# Designing an antibody Fv against a Vibrio Tsi6 domain-containing protein

The target, a Tsi6 domain-containing protein from Vibrio or one domain of it: MLKNLLVDQIKYTIKLLDDKYKRSGEVIILEYTNMYKEVLASIENDDSNDSVKMKALRLLNLTRGYMESSSDYQQKFLDEMYKTEKLIRSF

The starting antibody Fv: VH: QVQLVQSGAEVKKPGASVKVSCKASGYTFTSYYIHWVRQAPGQRLEWMGWIRIPSGTTKYSQKFQGRVTITRDTSASTAYMELSSLRSEDTAVYYCAGDLDDAPNPGYLLYWGQGTLVTVSS VL: DIQMTQSPSTLSASVGDRVTITCRASQSIHDVLAWYQQKPGKAPKLLIYDADKLVSGVPSRFSGSGSGTEFTLTISSLQPDDFATYYCQQKWVTPKTFGQGTKVEIK

Co-folded model of the target and the binder:
Amino acid sequence: MLKNLLVDQIKYTIKLLDDKYKRSGEVIILEYTNMYKEVLASIENDDSNDSVKMKALRLLNLTRGYMESSSDYQQKFLDEMYKTEKLIRSF
Amino acid sequence: QVQLVQSGAEVKKPGASVKVSCKASGYTFTSYYIHWVRQAPGQRLEWMGWIRIPSGTTKYSQKFQGRVTITRDTSASTAYMELSSLRSEDTAVYYCAGDLDDAPNPGYLLYWGQGTLVTVSS
Amino acid sequence: DIQMTQSPSTLSASVGDRVTITCRASQSIHDVLAWYQQKPGKAPKLLIYDADKLVSGVPSRFSGSGSGTEFTLTISSLQPDDFATYYCQQKWVTPKTFGQGTKVEIK
């Protein structure tokens, strides 16, 4: 069970997304943040592994989508989003 | 089985335009990107741009910005690349390639068209 | 743009040799790197994705490794079918740049 690793990664990524949103105001960053928070809440509420996985699958390819549709000067939050997506693929 | 089939070879004069088609079969055309990549004789592969099929959104390499237009016709399962103001250095084989955007699979350029030779000569 | 530099540009080898090709990115691309094989007159063929993952149907003598800025494609025992040109490509950021290629020739 790798839920603890995923929780730690999601929390860190949410922190970086919150910081990015405060600086940029981009609606898409807020949307990503909310999607990450839904997965975190599902895990912290002890939802079934299937329910958690269904929500987590929505996070896949968000990094790619952002990189393809916008210019960005801060790579840190994208690095962590990509790491989160890698963990989800192994989950 | 997925196939990308491109239009045939073309010979053009400098200053003309060329439009190459790329017809997809064997999979859902609406879920991914089509990339265009060219290769001049003896040169490396050069990425030109992509189109995201569901939205029609495009991104172009800065080198080709202003000369390249990538479009799609979802009802015909076909993508198009048009290159204008052709020069002799645009002589190359032009490829389309498919990239799955949101599959659990890697989404790299797994499916390639056969290539279309465009020759630009006076 | 992220520059992709391959080495060597050309390599002569015999059947049975271990072949190693390297690819360097000008900045980190994590593991978002693909390796392609291309034979004359043919479209490229994807061999490796995510730096080290083998595409289904590709012989196991092919392997990839690396992350960040340094990547390697290895052919453990070269076969006649493997004489070709090999390209790396980063897909982390747009434009999705290719290396200049490494031609593997018969010695």

All structures and outcomes here come from a structural model and remain predictions, untested by experiment. Binder residues are marked HC (heavy chain) or LC (light chain), and unmarked residues belong to the target. Numbering runs sequentially along each chain rather than following an antibody scheme.

The site is largely helical. In the starting design, target Arg64 forms salt bridges with HC Asp99 and HC Asp101 and lies against HC Tyr33, while Glu68 meets HC Trp50 and LC Lys96. LC Trp92 covers Thr63, Met67 and Tyr82, and CDR-L1 reaches Asp79, Tyr82 and Lys86. Each trial modifies the best design so far, and its substitutions are kept only if it improves on that design.

Trial 1. HC K59H changes a CDR-H2 lysine that grazes Met67 and Glu68, and HC D99Y replaces a CDR-H3 aspartate paired with Arg64. Together they are predicted to be severely damaging. The model cannot place the variant reliably. Losing the salt bridge is a plausible cause, but the two effects cannot be separated here.

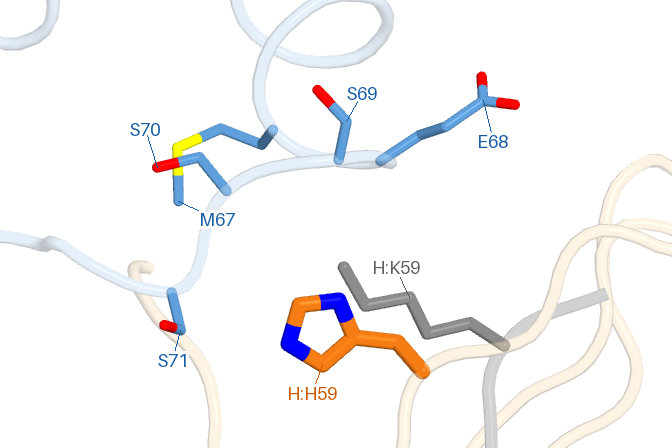
HC K59H near target Met67, Glu68 and Ser70, with the old side chain gray, the new one orange and target residues blue. In every panel, a dashed line is a polar contact in that particular model; only those that persist from model to model count as bonds in the text.

Trial 2. LC H30N alters a CDR-L1 histidine that hydrogen-bonds to Asp79 and lies against Tyr82, while LC V93F enlarges a CDR-L3 valine resting on Met67. The predicted effect is strongly negative. No dependable binding arrangement emerges. Phenylalanine may crowd Met67, or asparagine may replace the histidine ring poorly.

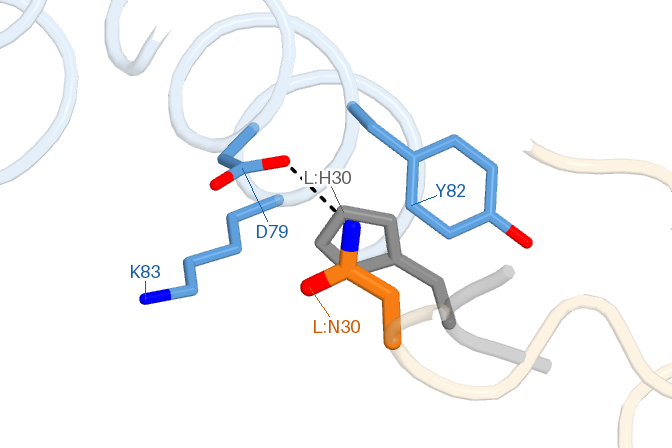
LC H30N beside target Asp79, Tyr82 and Lys83.

Trial 3. HC L100Y replaces a CDR-H3 leucine at the edge of Arg64, and LC K96Y replaces the CDR-L3 lysine salt-bridged to Glu68. The variant underperforms in silico. Its position on the target is uncertain, but tyrosine cannot supply lysine's positive charge, which may matter beside Glu68.

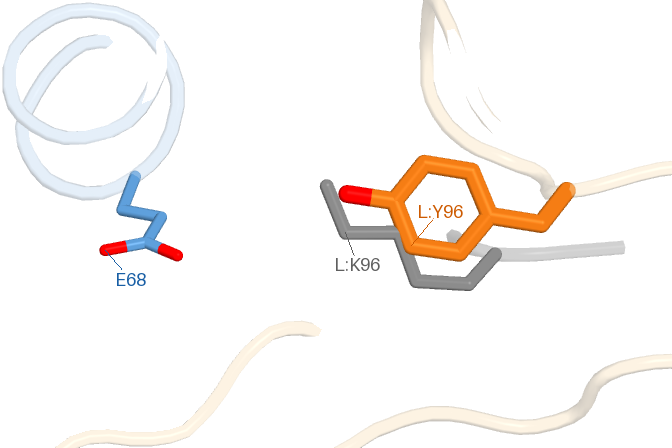
LC K96Y beside target Glu68.

Trial 4. HC W50Q exchanges a CDR-H2 tryptophan that both leans on and hydrogen-bonds to Glu68, and HC A103P changes a CDR-H3 alanine that brushes Asn61. The pair is expected to enhance affinity and is carried forward. HC Gln50 keeps the hydrogen bond, and HC Pro103 settles against Asn61. New hydrogen bonds link HC Lys59 to the Met67 backbone and HC Asp101 to Asn61. A slimmer donor and a stiffer loop may together let the heavy chain sit closer.

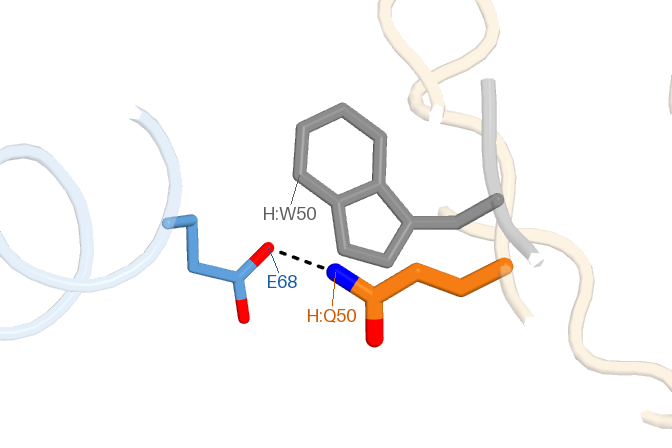
HC W50Q beside target Glu68.

Trial 5. LC D31W replaces a CDR-L1 aspartate that hydrogen-bonds to Tyr82 and forms a salt bridge with Lys86. This substitution is predicted to be very harmful. The model finds no convincing complex, probably because a bulky, neutral indole cannot replace a small carboxylate serving two polar partners.

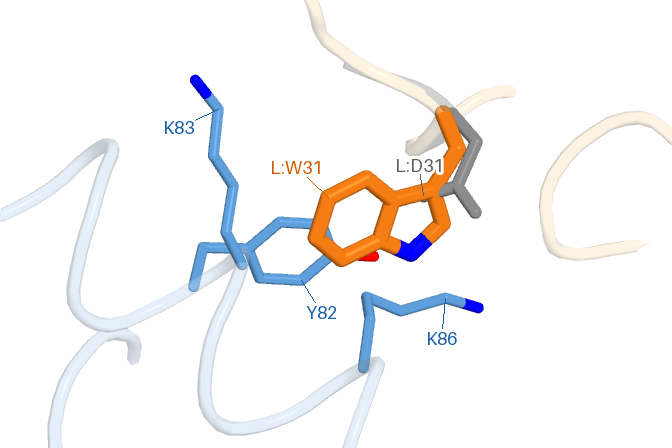
LC D31W, laid onto the earlier design's pose, near target Tyr82, Lys83 and Lys86.

Trial 6. In CDR-H3, HC D101Y replaces a partner of Asn61 and Arg64, and HC P104D changes a proline skimming Arg89. In CDR-L2, LC D50A trims an aspartate lightly touching Tyr82 and Lys86. The combination is expected to reduce affinity. Its contacts are unresolved, though the loss of HC Asp101's salt bridge and hydrogen bond is a reasonable suspect.

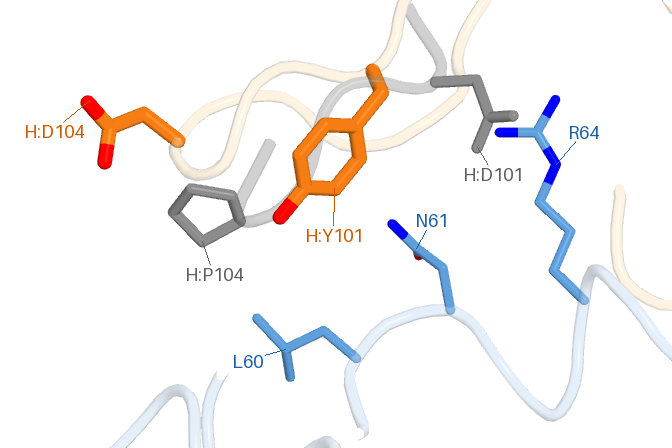
HC D101Y and HC P104D near target Leu60, Asn61 and Arg64.

Trial 7. HC Q50A shortens the glutamine that hydrogen-bonds to Glu68. The predicted effect is negative. Alanine makes no lasting target contact, and the salt bridge from LC Lys96 to Glu68 also disappears. Smallness alone therefore seems insufficient here: glutamine's amide may help hold Glu68 in place for its other partner.

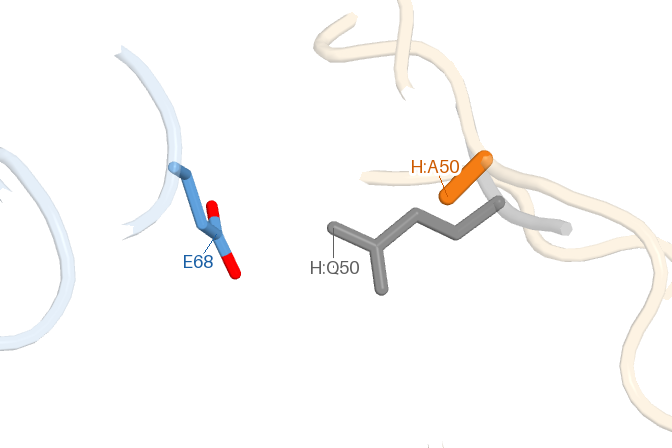
HC Q50A beside target Glu68.

Trial 8. HC D99Y, now alone, replaces an aspartate salt-bridged to Arg64. In silico, it underperforms by a wide margin. No reliable placement is found. This substitution could account for trial 1 by itself, and it suggests that Arg64 needs a negative charge here rather than an aromatic ring.

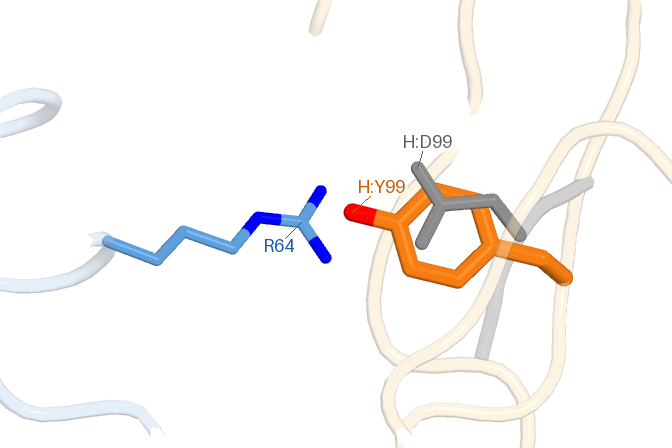
HC D99Y, laid onto the earlier design's pose, beside target Arg64.

Trial 9. LC Q27T changes a CDR-L1 glutamine that just reaches Gln74, and LC W92N replaces the CDR-L3 tryptophan spanning Thr63, Met67 and Tyr82. The pair is predicted to be highly damaging. The binding geometry becomes uncertain. Asparagine cannot cover the same broad, largely nonpolar patch, so the tryptophan's loss is the likelier cause.

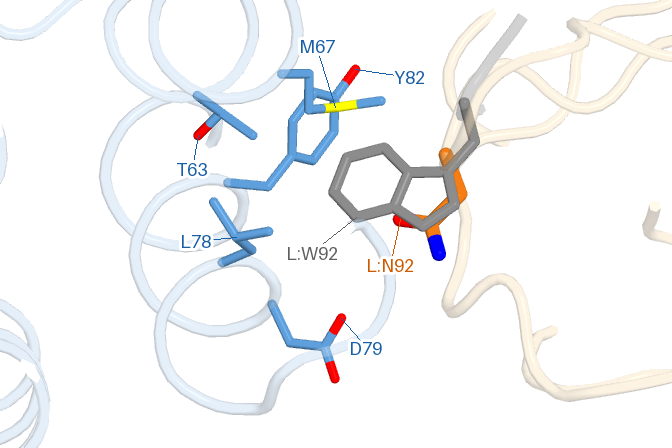
LC W92N among target Thr63, Met67, Leu78, Asp79 and Tyr82.

Trial 10. HC P104L replaces the proline skimming Arg89, and LC T94S changes a CDR-L3 threonine whose backbone hydrogen-bonds to Tyr73. These substitutions are predicted to be advantageous, and both are kept. Their own contacts are faint: HC Leu104 brushes Leu57 and Leu60, and LC Ser94 brushes Glu68 and Tyr73. However, HC Pro103 now rests on Leu60 and makes a backbone hydrogen bond to Arg89, while HC Pro106 lies against Arg89. The benefit may come from reseating CDR-H3.

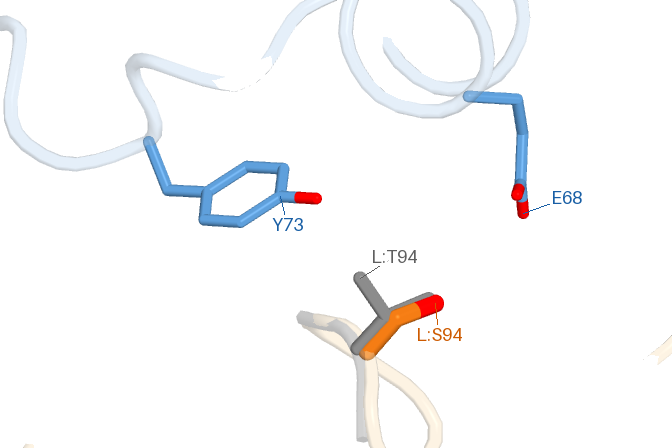
LC T94S near target Glu68 and Tyr73.

Trial 11. HC L100I changes the leucine bordering Arg64, LC H30Q replaces the histidine on Asp79 and Tyr82, and LC K91L alters a CDR-L3 lysine with no stable contact. The set is predicted to be harmful. LC Gln30 retains the Asp79 hydrogen bond and Tyr82 contact, while the other two new residues hold no steady contact. Reduced packing against Asp79 and the loss of HC Pro103's bond to Arg89 may explain the decline.

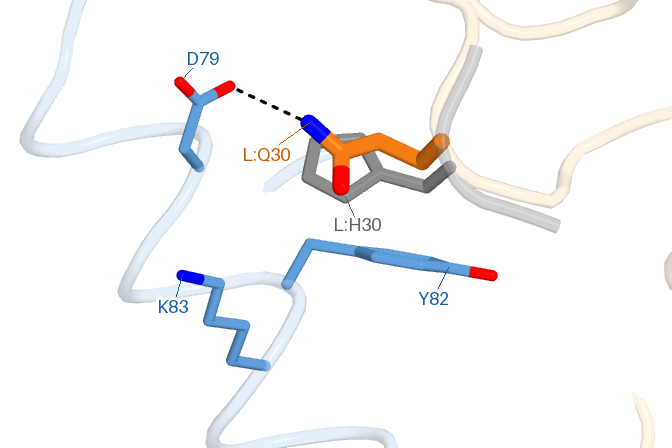
LC H30Q beside target Asp79, Tyr82 and Lys83.

Trial 12. HC Y33F removes the hydroxyl from the CDR-H1 tyrosine lying on Arg64, and HC L104R replaces the leucine near Leu57 and Leu60. The variant underperforms the best design so far in silico. HC Phe33 contacts Arg64 and Glu68, and HC Arg104 leans on Leu57, but HC Pro103 and HC Pro106 lose their hold on Arg89. An added positive charge may push the loop away from that arginine.

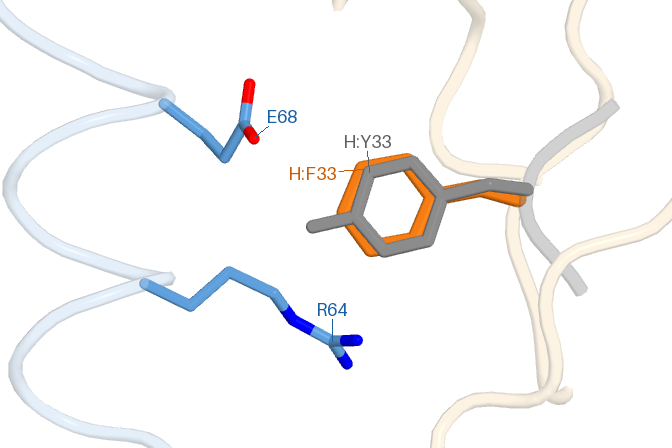
HC Y33F beside target Arg64 and Glu68.

Trial 13. HC D102L changes a CDR-H3 aspartate grazing Asn61, LC H30V replaces the histidine bonded to Asp79, and LC V93M lengthens the valine on Met67. The predicted effect is sharply negative. HC Leu102 gains a backbone hydrogen bond to Asn61, and LC Asp50 bonds to Tyr82. Yet LC Val30 keeps only Tyr82, LC Met93 shifts to Tyr73 and Gln74, and HC Pro106 leaves Arg89. The new contacts apparently cannot repay those surrendered.

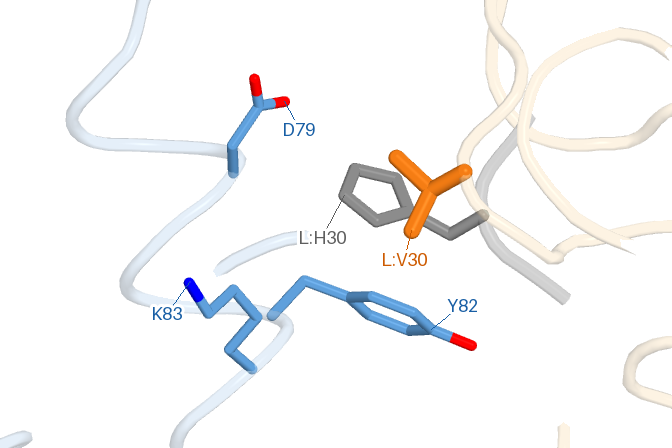
LC H30V beside target Asp79, Tyr82 and Lys83.

Trial 14. HC D99E adds one methylene to an acidic side chain paired with Arg64. It is predicted to be helpful and joins the best design so far. The salt bridge persists, and HC Tyr33 gains a hydrogen bond to Glu68. Unlike tyrosine, glutamate preserves the charge, and its extra reach may let neighboring residues align better.

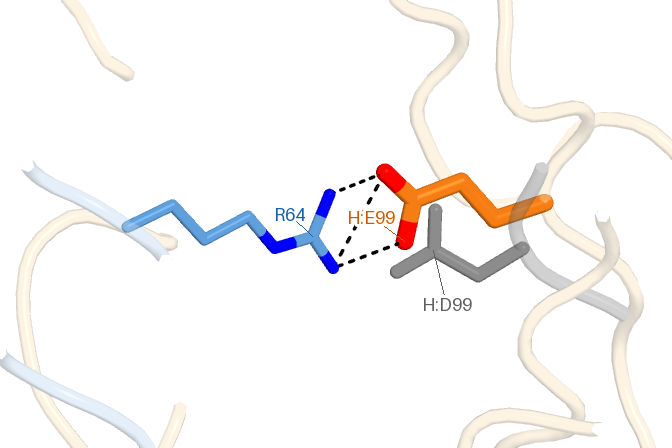
HC D99E beside target Arg64.

Trial 15. HC Q50W restores tryptophan in place of the glutamine bonded to Glu68, HC G107K changes a CDR-H3 glycine with no lasting contact, and LC V93K replaces the valine on Met67. Together they are expected to reduce affinity greatly. HC Trp50 meets Glu68 without a hydrogen bond, and LC Lys93 lies along Met67 and Tyr73. HC Lys107 sits near Arg89, which loses its contact with HC Pro106, suggesting charge repulsion.

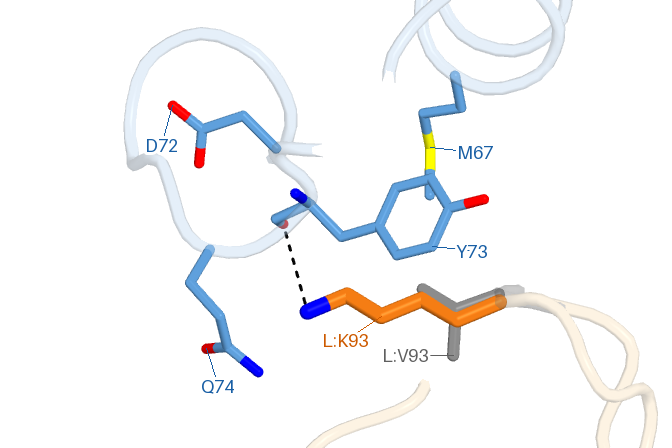
LC V93K near target Met67, Asp72, Tyr73 and Gln74.

Trial 16. HC Q50W and LC V93K again replace the partners of Glu68 and Met67, this time leaving HC Gly107 intact. The pair is predicted to be damaging, though less so than trial 15, which points to an added cost from HC G107K. Tryptophan again lacks the hydrogen bond, and LC Lys93 only grazes Met67 and Gln75. Either change could explain the remaining deficit.

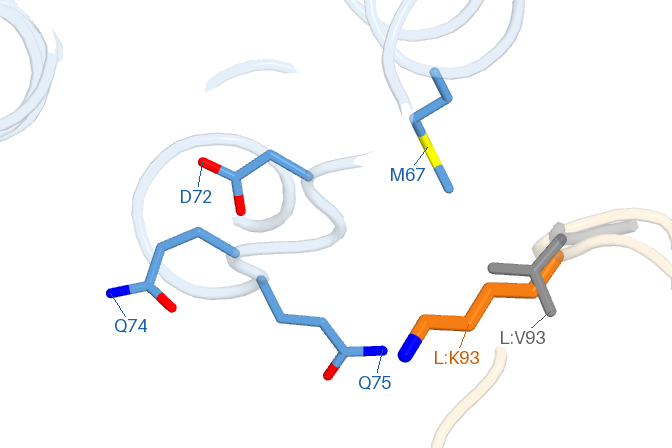
LC V93K near target Met67, Asp72, Gln74 and Gln75.

Trial 17. HC Y32F, in CDR-H1, and LC S94P alter residues that currently lack stable contacts, while LC H30N replaces the histidine on Asp79 and Tyr82. This variant outperforms the best design so far in silico, and all three substitutions are kept. HC Phe32 stays off the target, LC Asn30 preserves the Asp79 hydrogen bond and Tyr82 contact, and LC Pro94 rests on Tyr73. LC Trp92 gains Leu78 and HC Lys59 gains Glu68, although LC Asp50 loses a salt bridge to Lys86 and LC Lys96 approaches the like-charged Arg64. Proline may usefully stiffen CDR-L3. Suspicion for trial 2 now leans toward LC V93F, though the backgrounds differ.

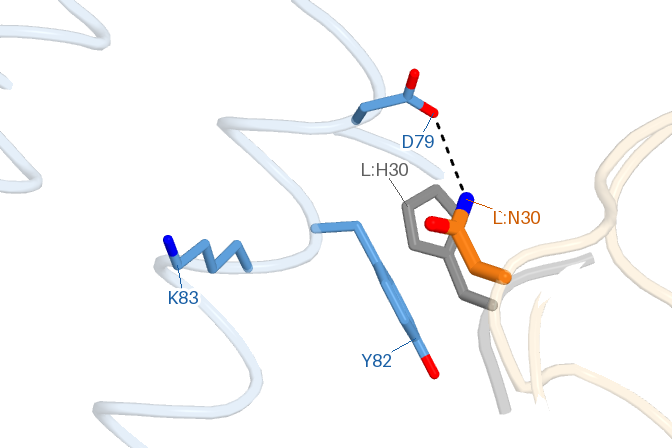
LC H30N beside target Asp79, Tyr82 and Lys83.

Trial 18. HC D102G and LC D50N replace aspartates that lightly touch Asn61 and Tyr82, respectively. Their predicted effect is negative. HC Gly102 makes a backbone hydrogen bond to Asn61, and LC Asn50 still skims Tyr82, but HC Pro106 loses Arg89 and LC Lys91 comes near Arg64. A looser loop, or less negative charge facing this basic surface, may be responsible.

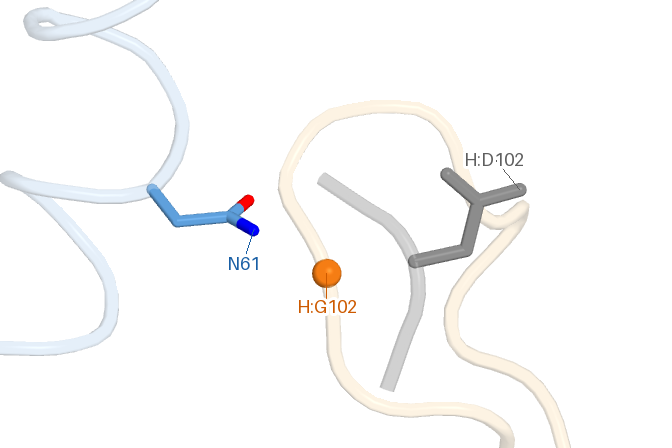
HC D102G beside target Asn61.

The overall best design comes from trial 17 and far outperforms the start in silico, with a confidently modelled interface. It carries HC Y32F, W50Q, D99E, A103P and P104L, plus LC H30N and T94P.

Its sequence: VH: QVQLVQSGAEVKKPGASVKVSCKASGYTFTSFYIHWVRQAPGQRLEWMGQIRIPSGTTKYSQKFQGRVTITRDTSASTAYMELSSLRSEDTAVYYCAGELDDPLNPGYLLYWGQGTLVTVSS VL: DIQMTQSPSTLSASVGDRVTITCRASQSINDVLAWYQQKPGKAPKLLIYDADKLVSGVPSRFSGSGSGTEFTLTISSLQPDDFATYYCQQKWVPPKTFGQGTKVEIK

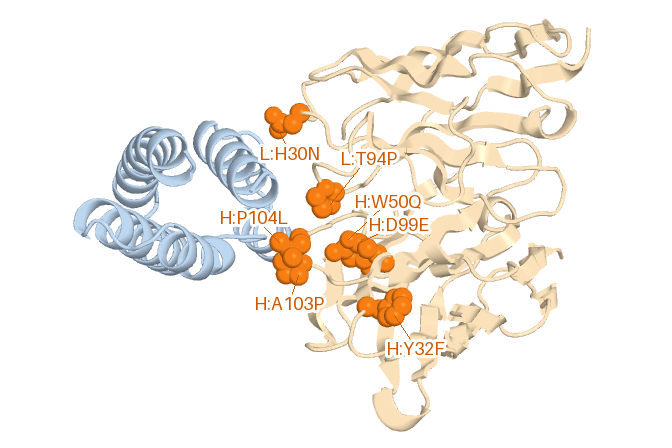
The final complex, with the target pale blue, the binder pale orange and side chains that differ from the start as orange spheres.

Against this target, the predictions favor acids facing the basic residues: HC 99, preferably glutamate, for Arg64, and LC Asp31 for Lys86 and Tyr82. They favor hydrogen-bond donors facing the acidic residues, with LC Asn30 at Asp79 and HC Tyr33 at Glu68. HC Gln50 also appears preferable to alanine or tryptophan, although its bond to Glu68 is not among the final design's main contacts.

For packing, they favor the broad ring of LC Trp92 over Thr63, Met67, Leu78 and Tyr82, with compact LC Val93 and LC Pro94 around Met67 and Tyr73. In CDR-H3, nonpolar HC Pro103, HC Leu104 and HC Pro106 suit the surface formed by Leu60 and Arg89. The predictions argue most clearly against aromatic replacements at HC 99 or LC 31 and, on evidence from combined substitutions, against larger side chains at LC 93, a small polar residue at LC 92 and added positive charge near Arg89.